The target was a phasin domain-containing protein from Gammaproteobacteria.

Target sequence: MANAKESIEMINEFNTTGYDSFRQLTDISLKTWNQVMEAQINTVSSLMNTSMEQLKLVSEAKDYHEVVRGQMDLTRKLGEELMTKTREAVEMSQKTGEEVRSWYESNLATANEQISKVAEKAA

Starting minibinder sequence: GFLASILEIVEDNWEKLEELEENPDEDDGFEKVKEIMADFQSRLKKAVKDMLEDNASFASSHQ

Structure prediction before any mutation:
Amino acid sequence: MANAKESIEMINEFNTTGYDSFRQLTDISLKTWNQVMEAQINTVSSLMNTSMEQLKLVSEAKDYHEVVRGQMDLTRKLGEELMTKTREAVEMSQKTGEEVRSWYESNLATANEQISKVAEKAA
Amino acid sequence: GFLASILEIVEDNWEKLEELEENPDEDDGFEKVKEIMADFQSRLKKAVKDMLEDNASFASSHQ
Repeated sequence: MANAKESIEMINEFNTTGYDSFRQLTDISLKTWNQVMEAQINTVSSLMNTSMEQLKLVSEAKDYHEVVRGQMDLTRKLGEELMTKTREAVEMSQKTGEEVRSWYESNLATANEQISKVAEKAA
Repeated sequence: GFLASILEIVEDNWEKLEELEENPDEDDGFEKVKEIMADFQSRLKKAVKDMLEDNASFASSHQ
């Protein structure tokens, strides 16, 4: 049977484990949010560069066909960059999902271990 | 979300440019290209503004 000191130690272990589990999940969330913010800033930079090139094209172009071809090239270039960023975002989302699943599996295993310790001592 | 909005804007812009290339308008063609470009830039600016407002709203709700 558990004595008073062992019971207090089990309660402290549960509290510490719960705090650690919450902190681990919070770390994943903050990491993901930072990655999303970085991707958005990177995308805004691409949009700014495209806008500057569009203004340059209009100011330098001599005829209609040059402007149309140039705008189509800039649109295609931006589209290709965005597709690459989308693939990276999908990969990042998959990686976050793996981290959450690992967190769940690890914390489930830890909880089961603590339950087994309590059950063993109650016997 | 933000990238999906930008991709839609890019696709719409490409379609407008393709239509203009296939059906040249010698009288209004230059002005139509300028209108397409201005609309493209305006829609991009709105998407960025919306993204920044969403981020600010999220940050405020967590302070």

All structures and effects on binding were computed, and none was tested by experiment.

The first variant changed the binder's valine 33 to leucine and leucine 52 to valine, a pair that was expected to help. On helix 2, Leu33 kept valine's contacts with target Tyr64 and Val67 and also reached Val68, while position 52 had no lasting target contact with either side chain. Fuller coverage of this hydrophobic patch was the likelier explanation, although neither mutation was tried alone. Both were carried forward in the current lead.

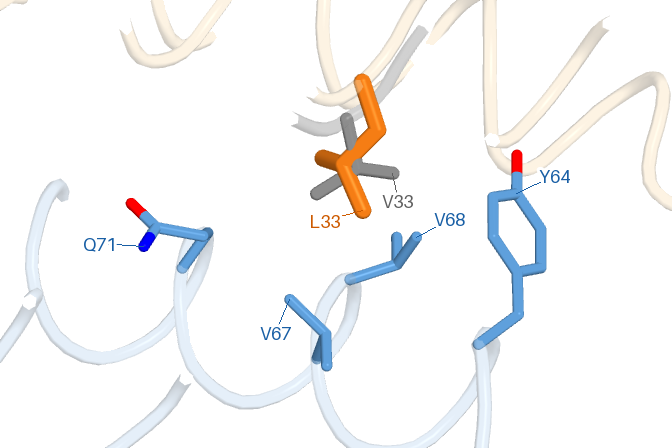
Binder valine 33 to leucine, with the old side chain in gray, the new one in orange, and target Tyr64, Val67, Val68 and Gln71 in blue. Throughout, dashed lines are the polar contacts of just the one model drawn; the description keeps to bonds found in a majority of the models.

Changing phenylalanine 30 to aspartate made the design more likely to bind, by the model. The ring had rested against target Tyr64, which Asp30 only grazed. Further along helix 2, binder Met37 gained a backbone hydrogen bond to target Gln54 and a contact with Val67, so removing the bulky ring may have let the helix settle differently. Asp30 joined the current lead.

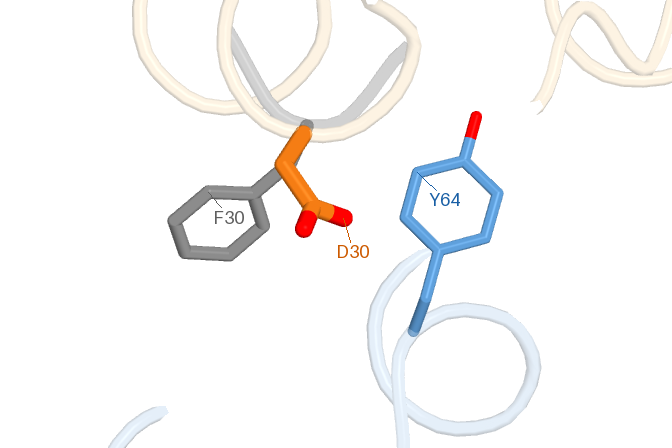
Binder phenylalanine 30 to aspartate, beside target Tyr64.

Mutating the binder's methionine 37 to asparagine was expected to hurt. Methionine had lain against target Gln54, Val58, Val67 and Gln71, whereas asparagine offered only a hydrogen bond to Gln71. A short polar group apparently could not replace a long, flexible, nonpolar one in this space, and Met37 stayed.

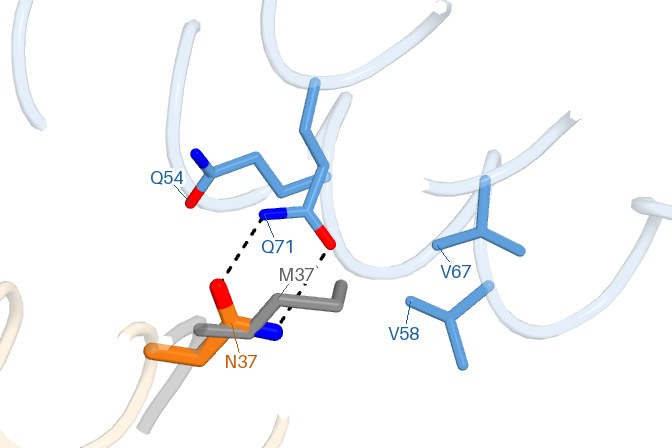
Binder methionine 37 to asparagine, among target Gln54, Val58, Val67 and Gln71.

With isoleucine 6 changed to tyrosine, the design was far less likely to bind, by the model. On helix 1, Ile6 had fitted against target Leu47 and Leu82. The variant could not be placed reliably on the target, so its contacts were unknown, but a large ring with a polar tip was plausibly a poor fit between the two leucines.

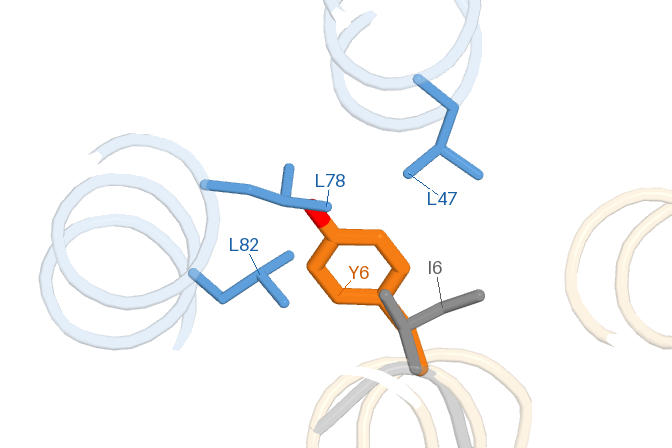
Binder isoleucine 6 to tyrosine, overlaid on the current lead's pose, with target Leu47, Leu78 and Leu82.

The next mutation, asparagine 13 to threonine, was expected to hurt. Asn13 had formed a hydrogen bond from helix 1 to target Thr75, and threonine touched that residue without the bond. Binder Met37 also lost its hold on target Gln54 and Val58, suggesting that the polar link helped position both helices.

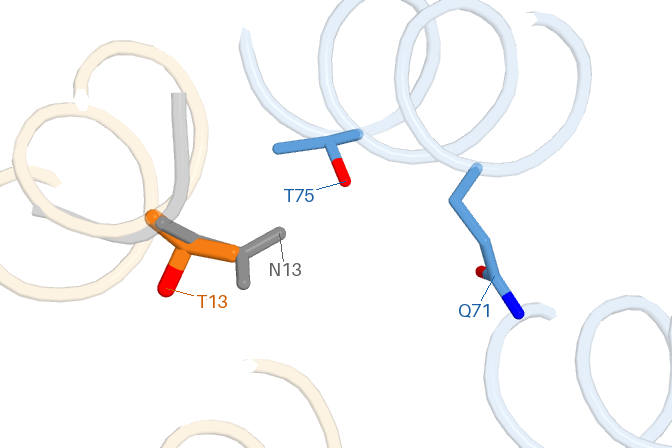
Binder asparagine 13 to threonine, near target Gln71 and Thr75.

A variant combining phenylalanine 2 to tryptophan with valine 10 to leucine was much less likely to bind, by the model. In the starting design, Phe2 had met target Gln40, Thr43 and Val44, and Val10 had met target Leu78. No trustworthy arrangement of the new complex emerged. Both mutations enlarged side chains on the binding face of helix 1 and may have crowded it, but their effects could not be separated.

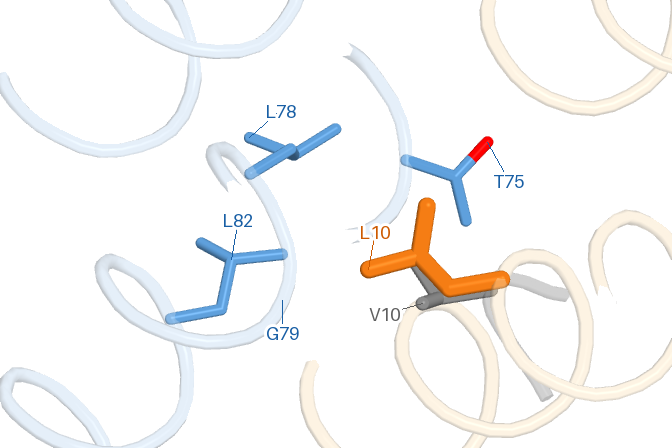
Binder valine 10 to leucine, with target Thr75, Leu78, Gly79 and Leu82.

Isoleucine 6 to leucine was expected to help greatly. Leu6 met the same target residues, Leu47 and Leu82, so the contacts alone did not explain the gain. Leucine has the same size as isoleucine but branches farther from the backbone and generally suits a helix better, which may have improved the fit without tyrosine's bulk. This variant became the current lead.

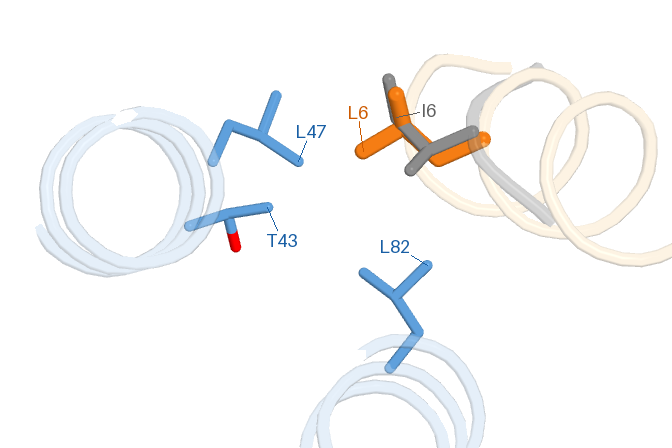
Binder isoleucine 6 to leucine, with target Thr43, Leu47 and Leu82.

Together, glycine 29 to glutamine and phenylalanine 58 to proline made binding less likely, by the model. Gln29 leaned on target Tyr64, which glycine had scarcely reached, while Pro58 gave up phenylalanine's contact with target Trp33. Added bulk at one end of helix 2 or a helix-breaking proline at the other could have been responsible. Neither mutation was kept.

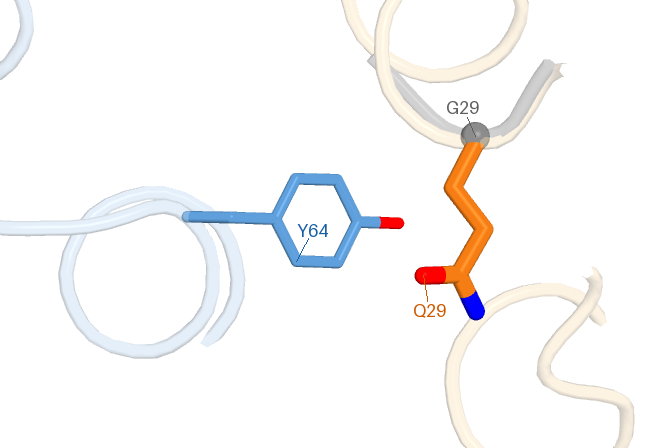
Binder glycine 29 to glutamine, beside target Tyr64.

Changing asparagine 13 to valine was expected to hurt. The valine side chain could not form the hydrogen bond to target Thr75 and hardly touched that residue, and binder Met37 again lost target Gln54 and Val58. The resemblance to the threonine variant suggested that this site suited asparagine's amide better than a short, beta-branched side chain.

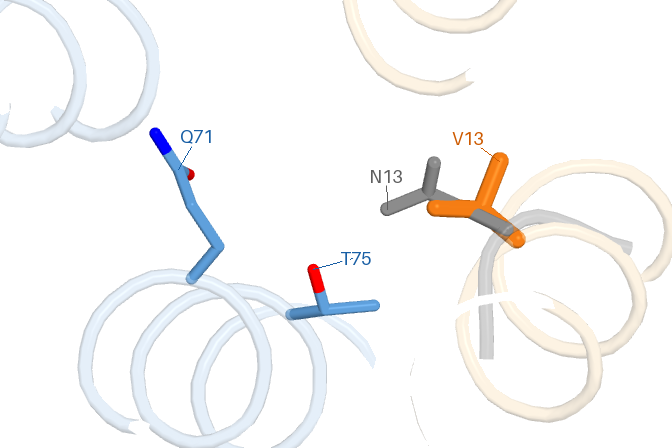
Binder asparagine 13 to valine, near target Gln71 and Thr75.

Phenylalanine 58 to leucine left the design about as likely to bind as the current lead, by the model. Leu58 did not maintain the contact with target Trp33, so that aromatic pairing seemed to contribute little. The current lead retained Phe58.

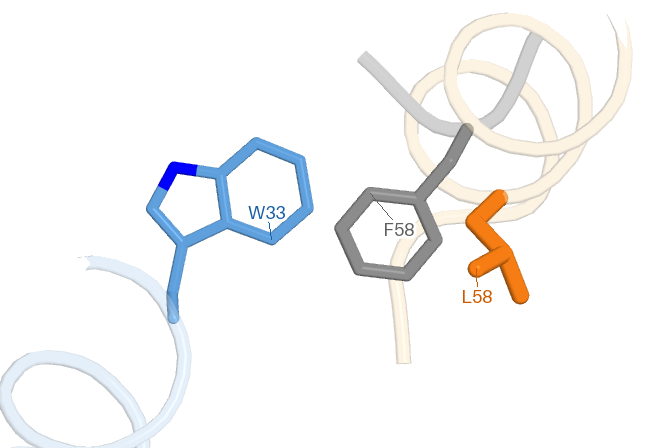
Binder phenylalanine 58 to leucine, beside target Trp33.

Little change was expected from pairing glutamate 18 to isoleucine with phenylalanine 58 to lysine. Ile18 settled against target Met72, which glutamate had only brushed, and Lys58 lost target Trp33. The effects might have cancelled, but the neutral result for Leu58 suggested that both were small. The pair was not carried forward.

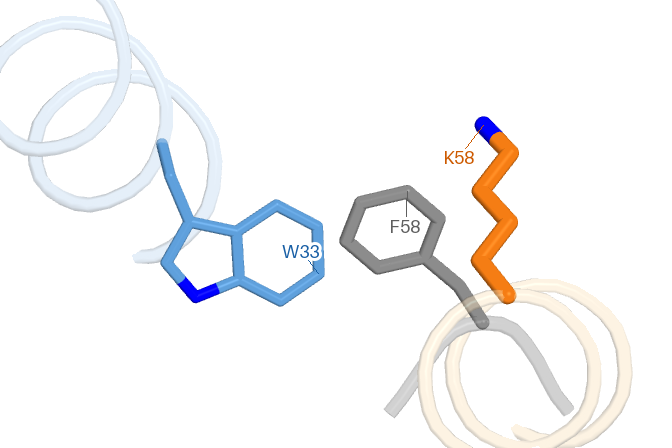
Binder phenylalanine 58 to lysine, beside target Trp33.

Glycine 29 to tryptophan was expected to hurt badly. Where glycine had just skimmed target Tyr64, tryptophan spread over Tyr64, His65 and Val68. However, binder Leu20 lost target Tyr64, and binder Met37 lost both target Val67 and its backbone hydrogen bond to Gln54. The large ring appeared to win its contacts by displacing more useful ones.

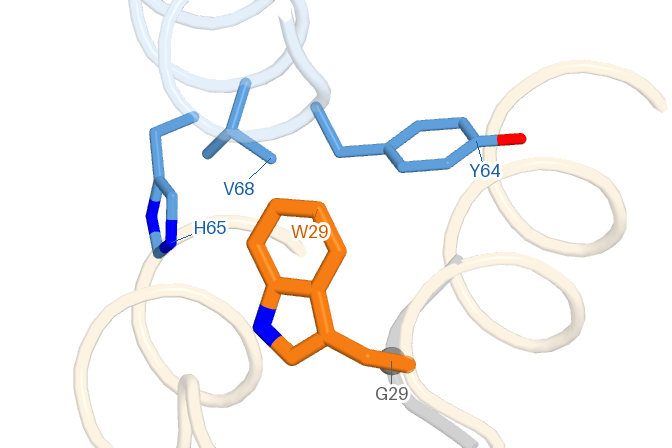
Binder glycine 29 to tryptophan, with target Tyr64, His65 and Val68.

When the binder's methionine 37 went to asparagine and glutamine 41 to leucine, binding became far less likely, by the model. Asn37 formed hydrogen bonds to target Gln54 and Gln71 but lacked methionine's packing. Gln41 had hydrogen-bonded to target Ser51 and Gln54, whereas Leu41 made only glancing contact with Ser51. Asn37 alone had cost less in an earlier lead, so losing glutamine's polar contacts probably added to the damage.

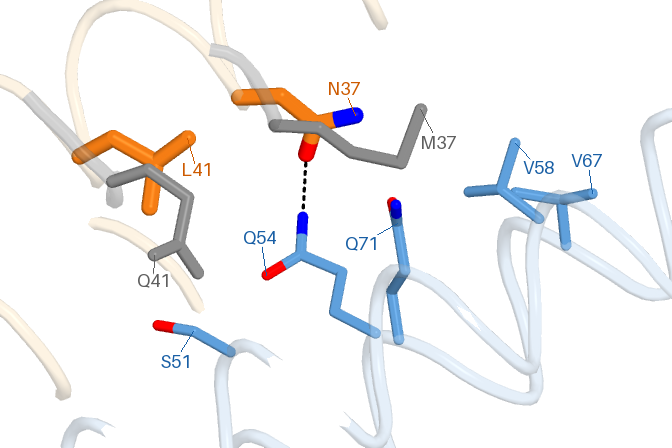
Binder methionine 37 to asparagine and glutamine 41 to leucine, with target Ser51, Gln54, Val58, Val67 and Gln71.

Leucine 7 to isoleucine was expected neither to help nor to hurt appreciably. On helix 1, Ile7 still met target Leu82 but no longer reached Met83, a contact that therefore seemed dispensable. Leu7 remained in place.

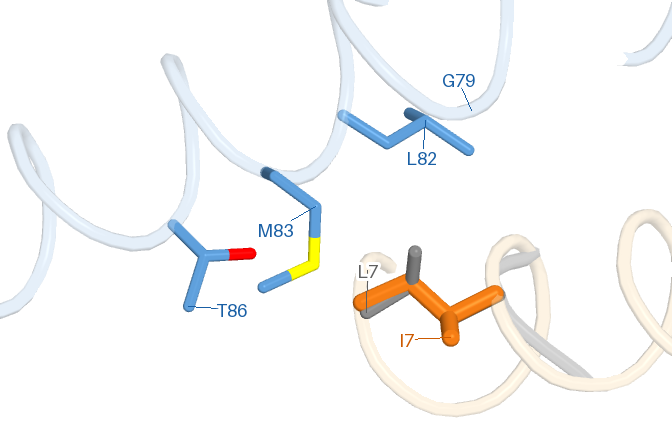
Binder leucine 7 to isoleucine, with target Gly79, Leu82, Met83 and Thr86.

By the model, glutamate 18 to lysine made almost no difference to the chance of binding. Both side chains only grazed target Met72, and tolerance of a reversed charge fitted a position at the rim of the interface. Glu18 was retained.

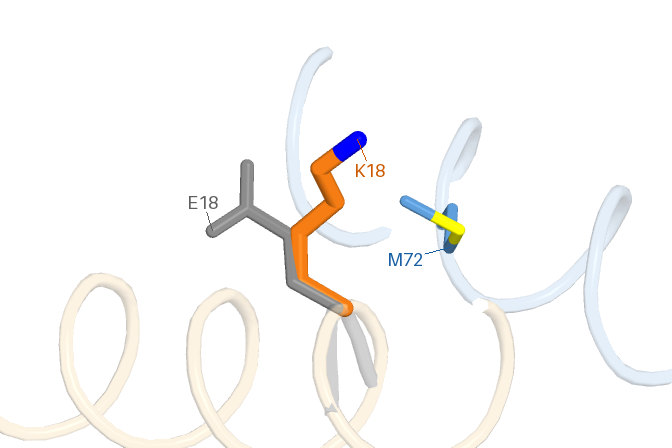
Binder glutamate 18 to lysine, near target Met72.

The variant with glutamate 21 to arginine was expected to bind about as well as the current lead, and did not replace it. Either residue lay against target Met72, probably through the nonpolar stem of its side chain, which would explain why the charge mattered little.

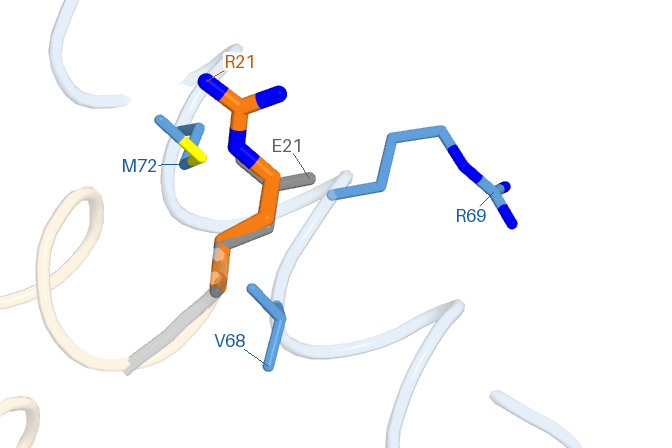
Binder glutamate 21 to arginine, with target Val68, Arg69 and Met72.

Asparagine 55 to valine, late in helix 2, was expected to hurt. Valine preserved the contact with target Met37 and added one with target Trp33, but gave up asparagine's hydrogen bond to target Gln40. The extra nonpolar contact apparently did not make up for that bond, and Asn55 stayed.

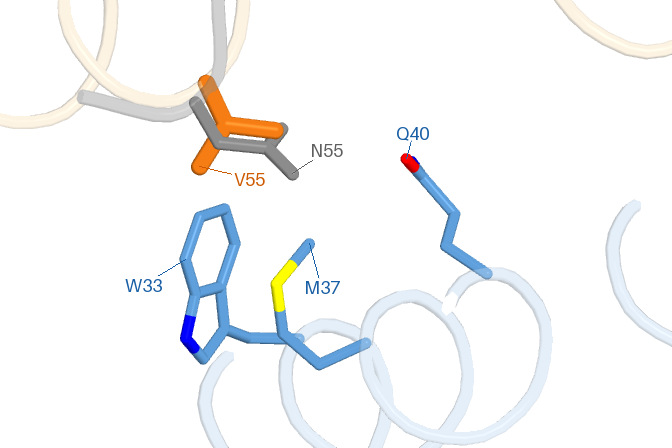
Binder asparagine 55 to valine, with target Trp33, Met37 and Gln40.

The best design overall carried isoleucine 6 to leucine, phenylalanine 30 to aspartate, valine 33 to leucine and leucine 52 to valine. By the model, it was far more likely to bind than the starting design, and its interface was predicted with confidence.

Final sequence: GFLASLLEIVEDNWEKLEELEENPDEDDGDEKLKEIMADFQSRLKKAVKDMVEDNASFASSHQ

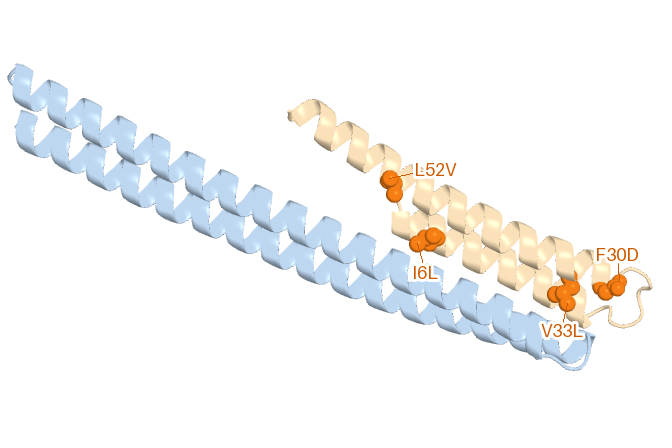
The whole final complex, with the target in pale blue, the binder in pale orange and the side chains that differ from the start as orange spheres.

The predictions favored a binder whose two helices presented closely fitting nonpolar side chains. Leucine was the best residue tried at position 6, against target Leu47 and Leu82. Position 37 favored methionine's long reach across target Gln54, Val58, Val67 and Gln71, and leucine at 33 probably helped by covering target Tyr64, Val67 and Val68. Binder Phe2 and Val10 also lined the interface, as did Trp14, Leu17 and Leu20, three residues that were never varied. Amide side chains supplied the favored hydrogen bonds: binder Asn13 to target Thr75, binder Asn55 to target Gln40 and, on less direct evidence, binder Gln41 to target Ser51 and Gln54.

The predictions argued against large rings at binder positions 6, 29 and 30, where leucine, glycine and aspartate respectively did better. They also disfavored enlarging positions 2 and 10 together, placing a short polar residue at 37, and trading the hydrogen-bonding amides for branched side chains. Positions 7, 18, 21 and 58 were more forgiving among the residues tried, although proline at 58 remained suspect.